# Substitutions at the interface between a nanobody and a Desulfurellales cytoplasmic protein

## The starting interface

The starting design was a 121-residue nanobody (VHH) modelled against a cytoplasmic protein from Desulfurellales, whose sequence here may represent a single domain. All structures and binding changes were computed predictions, not measurements.

Target: MKTLFYVLKDPSNTMDYYHLFLNVKDLRKKNYDVKIILEGYATSVVQKMSDKNHPLNAAYEDIKGSIVAVCKGCAIATKSLEAAEAQGLPVIGNLDNHVALEPFIKDGYNIIVF

Starting nanobody: QVQLQESGGGLEQPGGSLRLSCATSGVTSGILLTGWYRQAPGKQRELVATFAKSGATNYADFVEGRFTISRDNAKNTVYLQMNGLRPEDTAVYYCHARSGDEEIFRIYNYWGQGTQVTVSS

Co-folded model of the target and the binder:
């Protein structure tokens, strides 16, 4: 089962992100292929939740390995590019500085917009 | 496919210095982050330092000011210069590389076999 979380929510939505991370962790434990794309305001998650004092820091660090793309154009706009690069997260701009979804659709992913 | 070869560990006195090396080979163009972790007996493995593709470096709080991570791009080698060694730095040090393949959107983690650093008390 191939699952893509296409994540757009602003990281101020802490309760929503708690549920996202909980389900990502559960699906990974159950051997799902789980991938996360960070787009829009969600690109700032990499800056804000990498802070050790953030209440979701531990959960973020636990699922960070499922992040396969941080949108380049959006990360520039949210001033999160440096944080993404410093963490070794893949910064992707293969569709005019943004992340193309077609490869996931072609590959049969179940896409969940968050 | 990335291979990591560590070297430079050994026995040292408190206040001494060691330089660890991590040579990377194989398909290295996808490497996003290279770094060092350590594991002391009875403890969990912990991050020591990272060197990102962008050139950004990060250090664990316990090593700030004593250790320096650097990269020789011509040799595909990352170094950890360890100065001011203390007995609590005694551990097996592991090289780590995080690699991405953006064509298939996969993340890979590669580990070396480890090198022992021992600081006498």
């Amino acid at each position: 089962m191939k699952t893509l979380f296409y994540v757009l929510k602003d990281p101020s939505n802490t309760m929503d992100y708690y549920h996202l991370f909980l389900n990502v962790k559960d699906l990974r434990k159950k051997n799902y292929d789980v991938k996360i794309i960070l787009e829009g305001y969600a690109t700032s998650v990499v800056q804000k939740m990498s802070d050790k004092n953030h209440p979701l820091n531990a959960a973020y660090e636990d699922i960070k390995g499922s992040i396969v793309a941080v949108c380049k154009g959006c990360a520039i706009a949210t001033k999160s590019l440096e944080a993404a690069e410093a963490q070794g997260l893949p910064v992707i701009g293969n569709l005019d500085n943004h992340v193309a979804l077609e490869p996931f659709i072609k590959d049969g992913y179940n896409i969940i917009v968050f | 496919q990335v291979q990591l070869q560590e070297s430079g560990g050994g026995l040292e006195q408190p206040g001494g210095s060691l330089r660890l090396s991590c040579a990377t080979s194989g398909v290295t163009s996808g490497i996003l982050l290279t770094g060092w972790y350590r594991q002391a007996p009875g403890k969990q493995r912990e991050l020591v330092a990272t060197f990102a593709k962008s050139g950004a470096t990060n250090y664990a709080d316990f090593v700030e000011g004593r250790f320096t991570i650097s990269r020789d791009n011509a040799k595909n080698t990352v170094y950890l210069q360890m100065n001011g060694l203390r007995p609590e730095d005694t551990a097996v040090y592991y090289c780590h590389a995080r690699s991405g393949d953006e064509e298939i959107f996969r993340i890979y983690n590669y580990w070396g076999q480890g090198t022992q650093v021992t600081v006498s008390s």

Residues were numbered sequentially along each chain, not by an antibody scheme. In CDR1, Leu32 and Leu33 covered target Gln87, Gly88 and Pro90. In CDR2, Ala52, Ser54 and Ala56 met the helix bearing target Glu85 and Ala86, while framework Asp61 formed a salt bridge with target Lys52. CDR3 placed Glu102 on target Ile92, Ile107 on target Pro90, and Phe105 on a largely hydrophobic patch around target Val68 and Phe104.

## The target's Glu85 helix and adjoining loop

The first variant carried S54K, at a serine that lay against target Glu85. The substitution was predicted to be beneficial and was kept. Lys54 preserved the contact and added a salt bridge to Glu85, which probably explained the gain, although binder Phe105 lost contact with target Lys35.

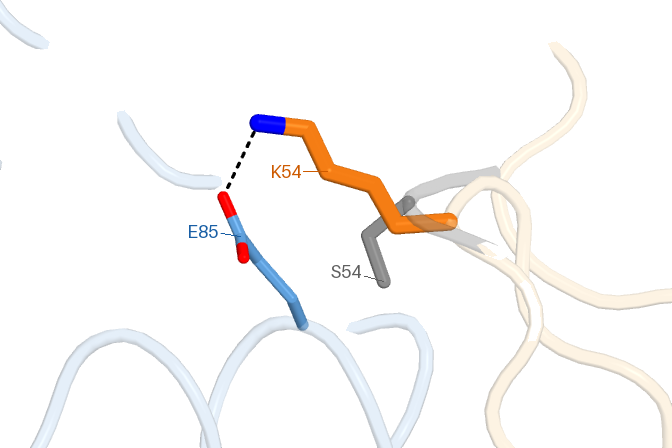
S54K beside target Glu85, with the old side chain in gray, the new one in orange and the target in blue. Each close-up shows one of several predicted models, with close polar atoms joined by dashes; the text counts only contacts that most of the models share.

L32F and E102T replaced the leucine on target Gly88 and Pro90 and the glutamate on target Ile92. Relative to the best design so far, the pair was computed to be strongly unfavorable. The nanobody could not be placed reliably, and neither substitution could be singled out.

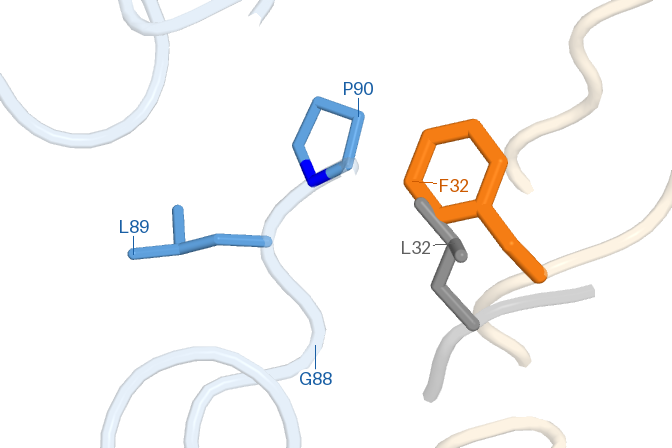
L32F with target Gly88, Leu89 and Pro90.

R98T shortened a CDR3 arginine that only grazed target Lys64, Gly65, Ile67 and Gln87 through Leu89. It was predicted to be highly deleterious, leaving no dependable binding pose. Such light contacts did not explain the loss; the arginine may have helped to shape CDR3.

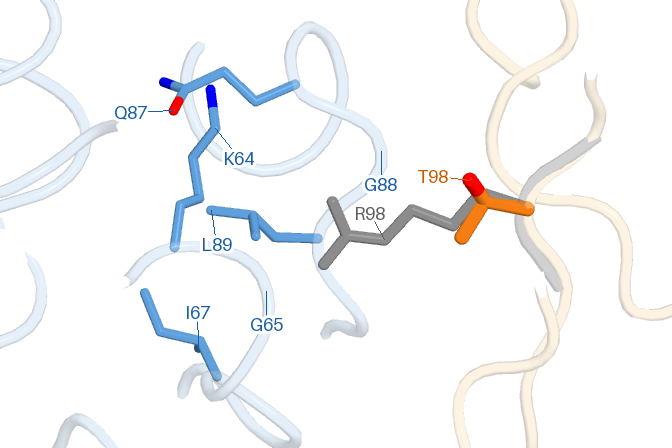
R98T superimposed on the earlier pose, near target Lys64, Gly65, Ile67 and Gln87 through Leu89.

## CDR3 and the target's Val68 patch

T28I, G100F and F105Y were introduced together. Binder Thr28 and Gly100 had no persistent contacts, whereas Phe105 touched target Val68, Ala69, Ile92, Val99, Pro103 and Phe104. The combination was computed to be favorable, and all three were carried forward.

Phe100 now covered target Val68, Pro90 and Ile92, while binder Ile107 lost its packing against Pro90. Tyr105 retained much of the patch and hydrogen-bonded to target Asn94, and Ile28 made no lasting contact. Added hydrophobic burial and the hydrogen bond were plausible contributors, but their effects were not separated.

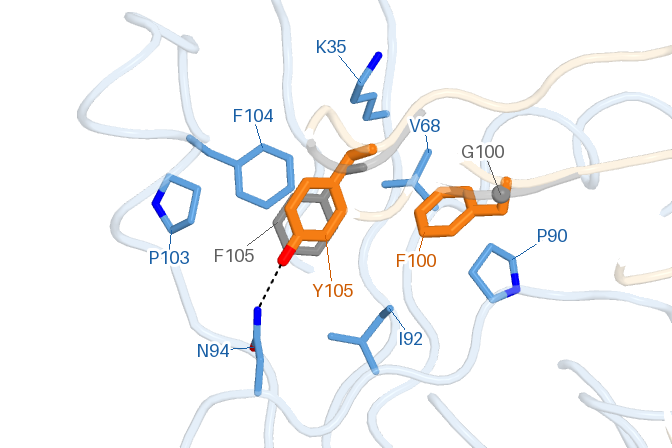
F105Y and G100F among target Val68, Pro90, Ile92, Asn94 and Phe104.

A56S, F100I and Y105P altered the alanine on target Ala86 and both aromatic residues on the patch. This variant was predicted to be deleterious. Ser56 still met Ala86, but Ile100 retained only target Pro90, and Pro105 only target Phe104. The lost ring contacts apparently outweighed new hydrogen bonds from binder Arg98 and Glu102 to target Gly65 and Asn94, respectively, and a salt bridge from binder Arg106 to target Asp107.

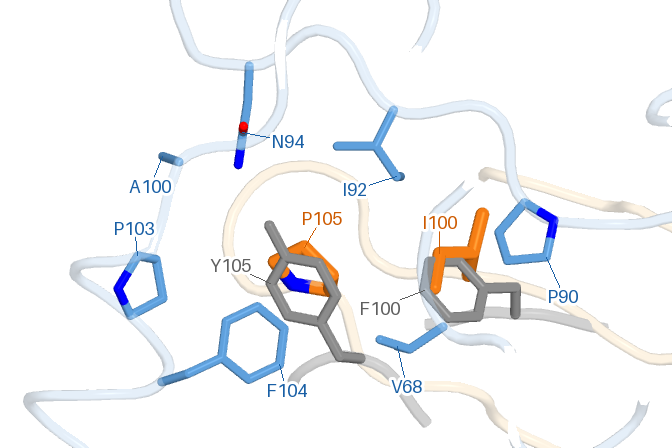
Y105P and F100I with target Val68, Pro90, Ile92 and Phe104.

N58G removed a side chain that brushed target Ala86, and Y105V replaced the tyrosine spanning the patch and target Asn94. The result was computed to be very unfavorable, with an uncertain pose. Valine lacks tyrosine's reach and hydroxyl, though glycine could also have loosened CDR2.

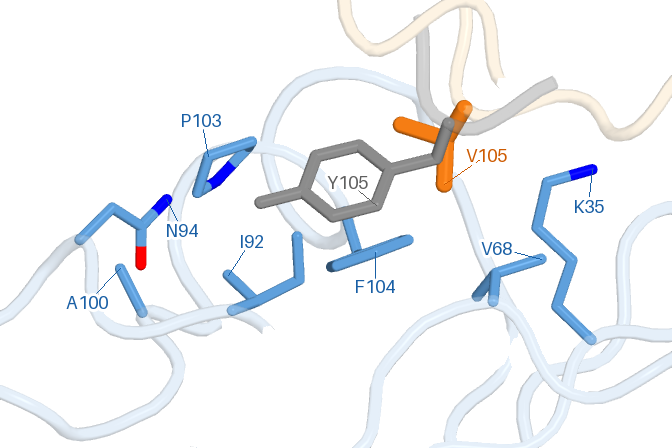
Y105V with target Val68, Asn94 and Phe104.

## The target's Gln87–Pro90 segment and its flanks

L32I, L33A and R98L changed both leucines covering this segment and the arginine skimming target Gln87 and Gly88. Together they were predicted to be strongly deleterious. No reliable complex emerged, perhaps because neighboring contacts on one stretch of the target were disturbed at once.

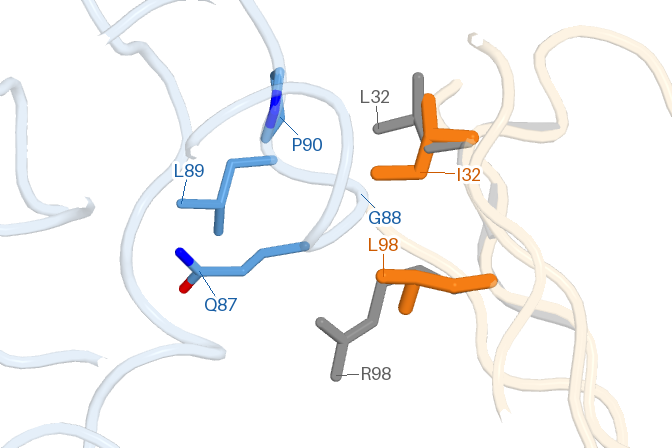
L32I and R98L superimposed on the earlier pose, beside target Gln87 through Pro90.

The next variant combined L32Y, at the contact with target Gly88 and Pro90, with R98L and I107Y. The arginine had lightly touched target Gln87 and Gly88, and the isoleucine target Gly65, Ile67 and Val68. The set was computed to be highly unfavorable. Tyr32 added target Leu89, and Tyr107 met target Gly65 and Pro90 and hydrogen-bonded to the Ile67 backbone, but Leu98 had no stable contact. Losing the arginine may have dominated, consistent with R98T.

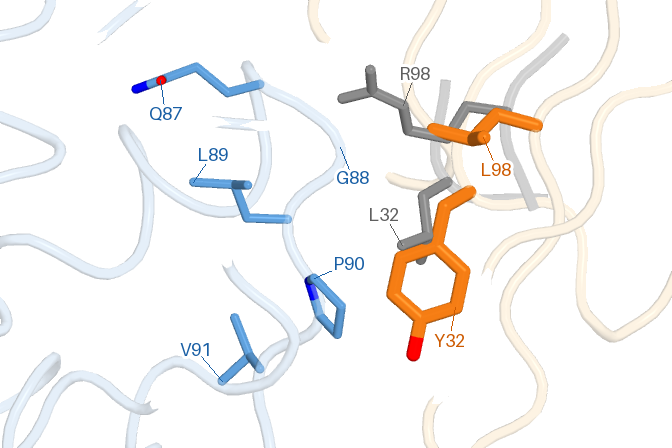
L32Y and R98L with target Gln87 through Val91.

L33P, E102I and Y105R replaced the leucine on target Gln87 and Gly88, a glutamate now only grazing target Ile92, and the tyrosine on the patch. A large deleterious effect was predicted, and the pose was unresolved. Proline might have distorted CDR1, and arginine's charge might have suited the patch poorly.

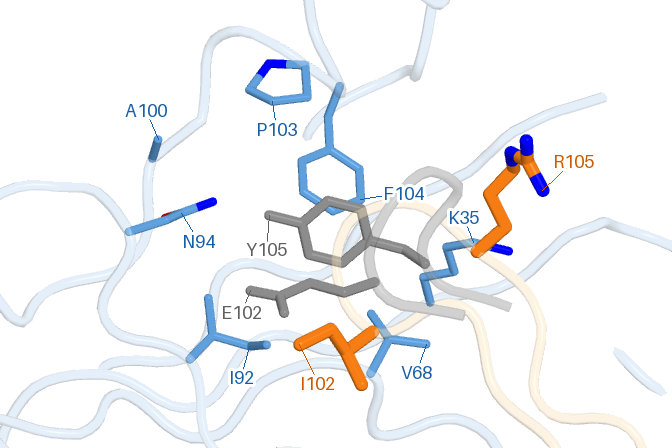
Y105R and E102I superimposed on the earlier pose, near target Lys35, Val68, Ile92 and Phe104.

K54I and I107V changed the lysine paired with target Glu85 and the isoleucine loosely adjoining target Gly65, Ile67 and Val68. The pair was computed to be strongly unfavorable. Ile54 still touched Glu85 but could not pair with its charge, while Val107 kept the same faint contacts. The missing salt bridge was therefore the likelier cause.

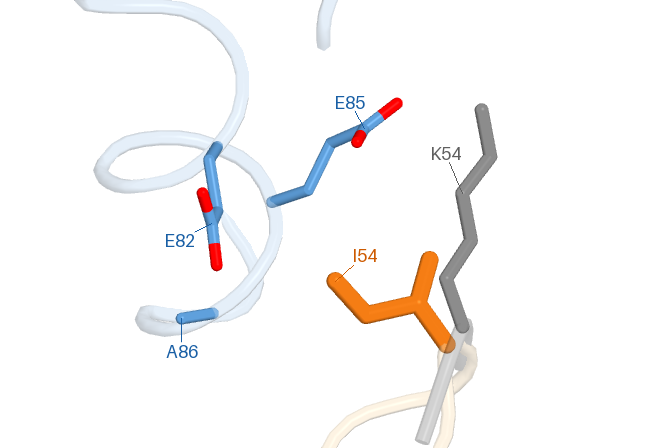
K54I with target Glu82, Glu85 and Ala86.

L32I and N58D altered the contact with target Gly88 and Pro90 and the marginal one with target Ala86. They were predicted to be very deleterious. Ile32 kept its partners, Asp58 had none, and binder Tyr105 gained target Lys35. These contacts explained little, although an added negative charge near the helix bearing target Glu85 could have been costly.

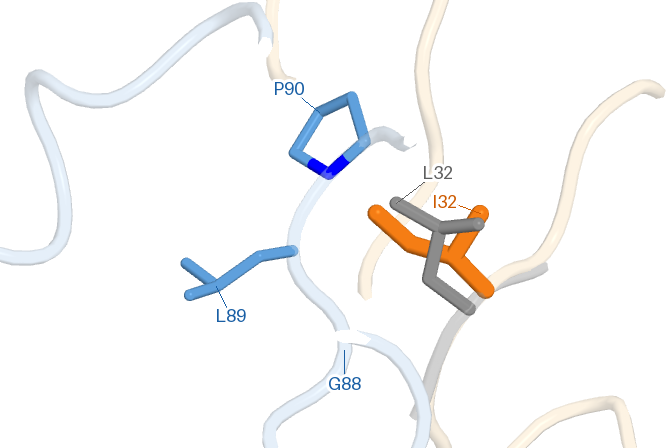
L32I with target Gly88, Leu89 and Pro90.

## CDR3 along target Gly65–Val68

F100W and Y105W enlarged both rings on the patch, while I107Q replaced the isoleucine grazing target Gly65, Ile67 and Val68. This variant was computed to be highly unfavorable and could not be positioned with confidence. The tryptophans may have crowded the patch, but a contribution from glutamine was not excluded.

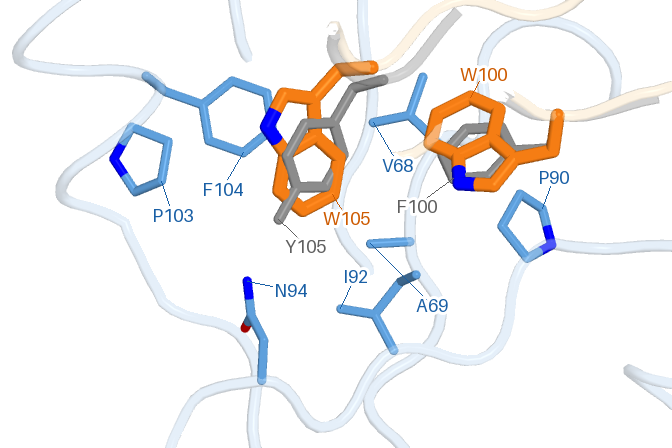
Y105W and F100W with target Val68, Pro90, Ile92 and Phe104.

T34I changed a CDR1 threonine with no persistent target contact, and I107N changed the same lightly engaged isoleucine. The pair was predicted to be beneficial and became part of the best design so far. Asn107 hydrogen-bonded to the backbone of target Gly65 and Ile67, and binder Tyr105 gained contact with target Lys35. A short amide probably suited this exposed backbone better than a hydrocarbon did. Ile34 formed no stable contact, though it could have acted indirectly.

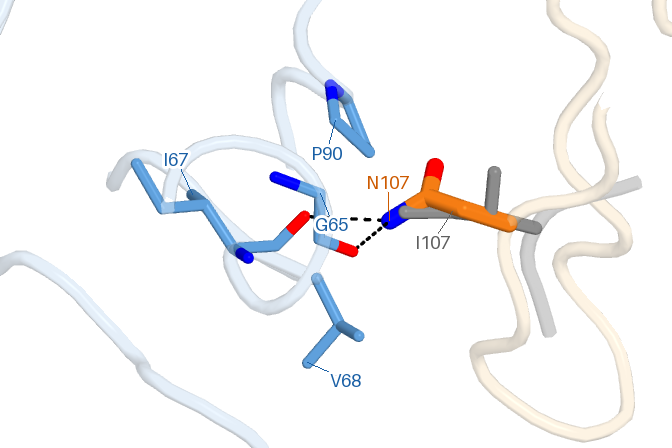
I107N with target Gly65, Ile67, Val68 and Pro90.

## Contacts around target Ala86, Gln87 and Lys35

L32G and N58G removed side chains lying on target Gly88 and Pro90 and near Ala86, respectively. The accompanying Y105L replaced a tyrosine that now touched target Lys35, Val68 and Phe104, with hydrogen bonds to Lys35 and Asn94. The outcome was computed to be very unfavorable. No pose was well defined, plausibly reflecting lost packing and more flexible loops.

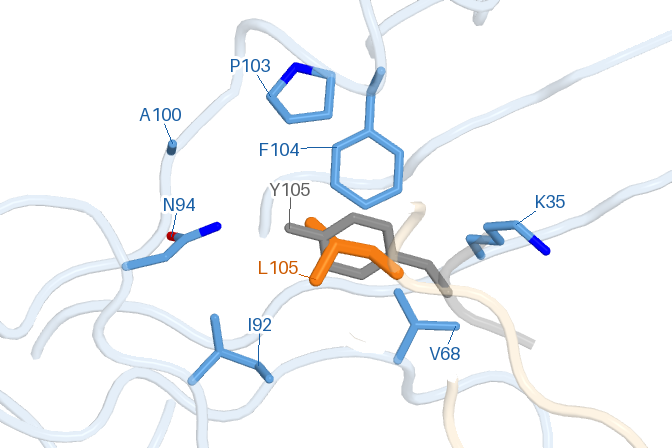
Y105L with target Lys35, Val68, Asn94 and Phe104.

L33Y, R98L and Y105E replaced the leucine on target Gln87 and Gly88, the arginine now hydrogen-bonded to the Gln87 backbone, and the tyrosine on the patch. They were predicted to be severely deleterious, with no trustworthy pose. Leucine's side chain cannot supply that hydrogen bond, and burying glutamate on the patch was probably costly.

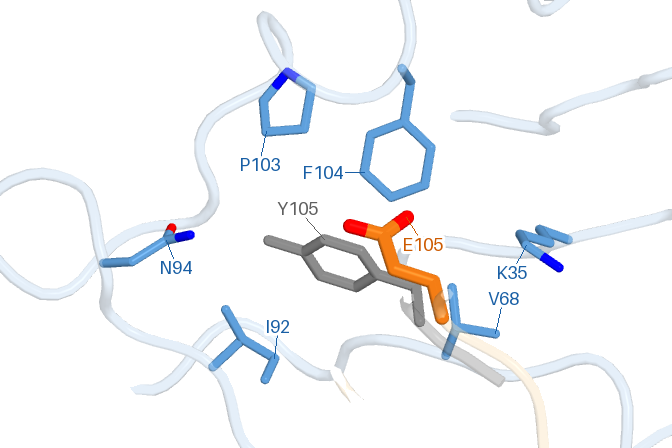
Y105E superimposed on the earlier pose, near target Lys35, Val68 and Phe104.

L33K alone changed the leucine on target Gln87 and Gly88 and was computed to be unfavorable. Lys33 kept both contacts, but binder Arg98 lost its hydrogen bond to Gln87. The new positive charge may have displaced the arginine.

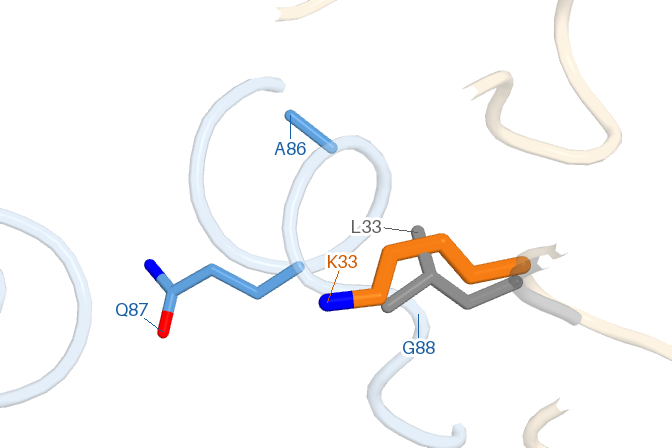
L33K with target Ala86, Gln87 and Gly88.

A52L and N58L altered residues on or near target Ala86, while R98Y replaced the arginine bonded to target Gln87 and close to the like-charged target Lys64. The variant was predicted to be strongly deleterious, and its placement was uncertain. Any relief of repulsion was presumably outweighed by loss of the arginine or crowding at Ala86.

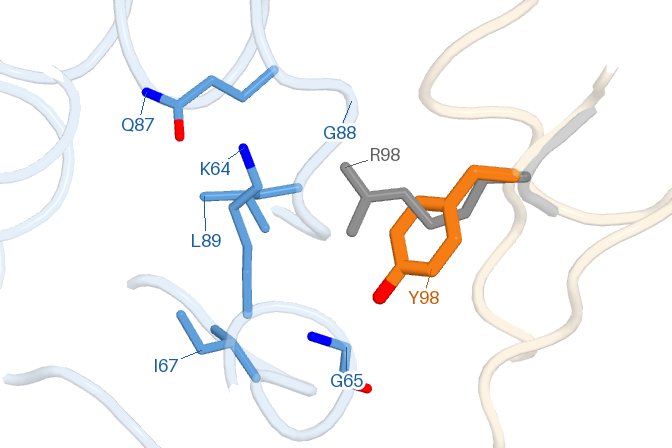
R98Y superimposed on the earlier pose, near target Lys64, Gly65 and Gln87.

## The CDR3 tip

N58R, F100H and Y105H replaced the asparagine near target Ala86, the phenylalanine on target Val68 and Pro90, and the tyrosine bonded to target Asn94. The combination was computed to be unfavorable. Arg58 settled against Ala86, His100 kept its partners, and binder Glu102 gained target Ile92. His105 retained target Lys35 and Phe104 but lost Val68 and the hydrogen bonds, suggesting that a smaller, more polar ring fitted less well.

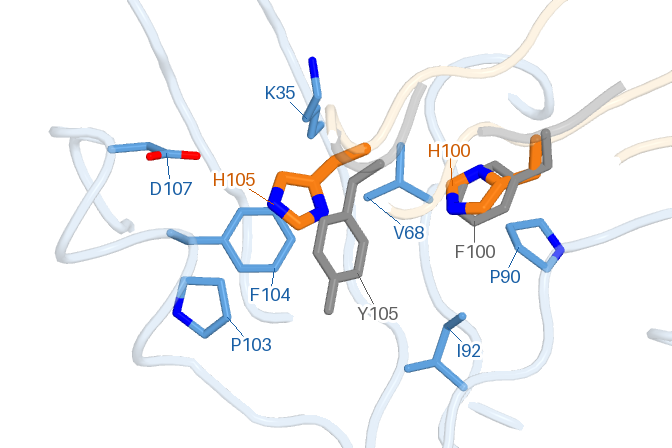
Y105H and F100H with target Lys35, Val68, Pro90 and Phe104.

E103R reversed the charge of a binder residue with no persistent target contact. It was predicted to be neutral and was not kept. Arg103 also found no steady partner, which probably explained the indifference to charge.

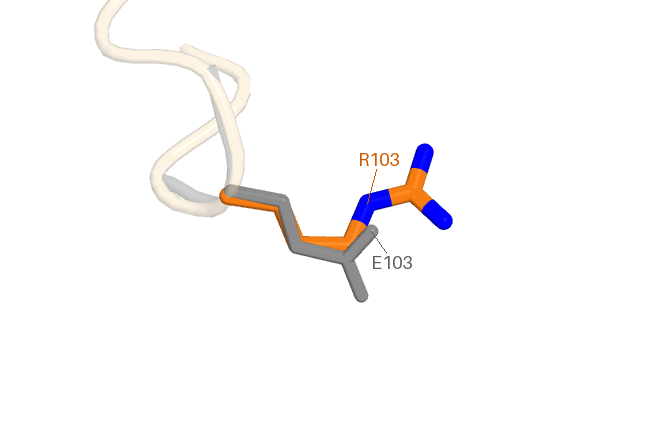
E103R, with no target residue close enough to be drawn.

## The resulting interface

The best design overall carried T28I, T34I, S54K, G100F, F105Y and I107N. Together these were predicted to be strongly beneficial relative to the start, and the interface was modelled with confidence.

Final nanobody: QVQLQESGGGLEQPGGSLRLSCATSGVISGILLIGWYRQAPGKQRELVATFAKKGATNYADFVEGRFTISRDNAKNTVYLQMNGLRPEDTAVYYCHARSFDEEIYRNYNYWGQGTQVTVSS

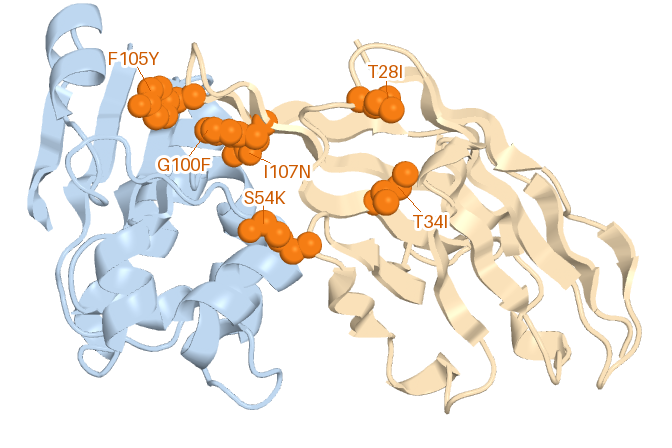
The final complex, with the target in pale blue, the binder in pale orange and side chains that differ from the start as orange spheres.

The predictions favored a binder that matched each part of the site chemically. Lys54 opposite target Glu85 was the only gain isolated by a single substitution. In combinations, the predictions favored phenylalanine at binder position 100 over target Val68 and Pro90, tyrosine at 105 to cover the patch and reach target Asn94, and asparagine at 107 for the backbone of target Gly65 and Ile67.

They also favored keeping binder Arg98, even when its contacts looked slight, and the CDR1 leucines over target Gln87–Pro90, although Leu32 was never changed alone. Small binder residues at 52 and 56 against target Ala86 and the untested salt bridge from binder Asp61 to target Lys52 completed the interface.

The predictions disfavored replacing Arg98 or placing lysine at binder position 33. Every variant that replaced Tyr105, whether with a smaller, charged or larger residue, was also computed to be unfavorable, though each carried other substitutions.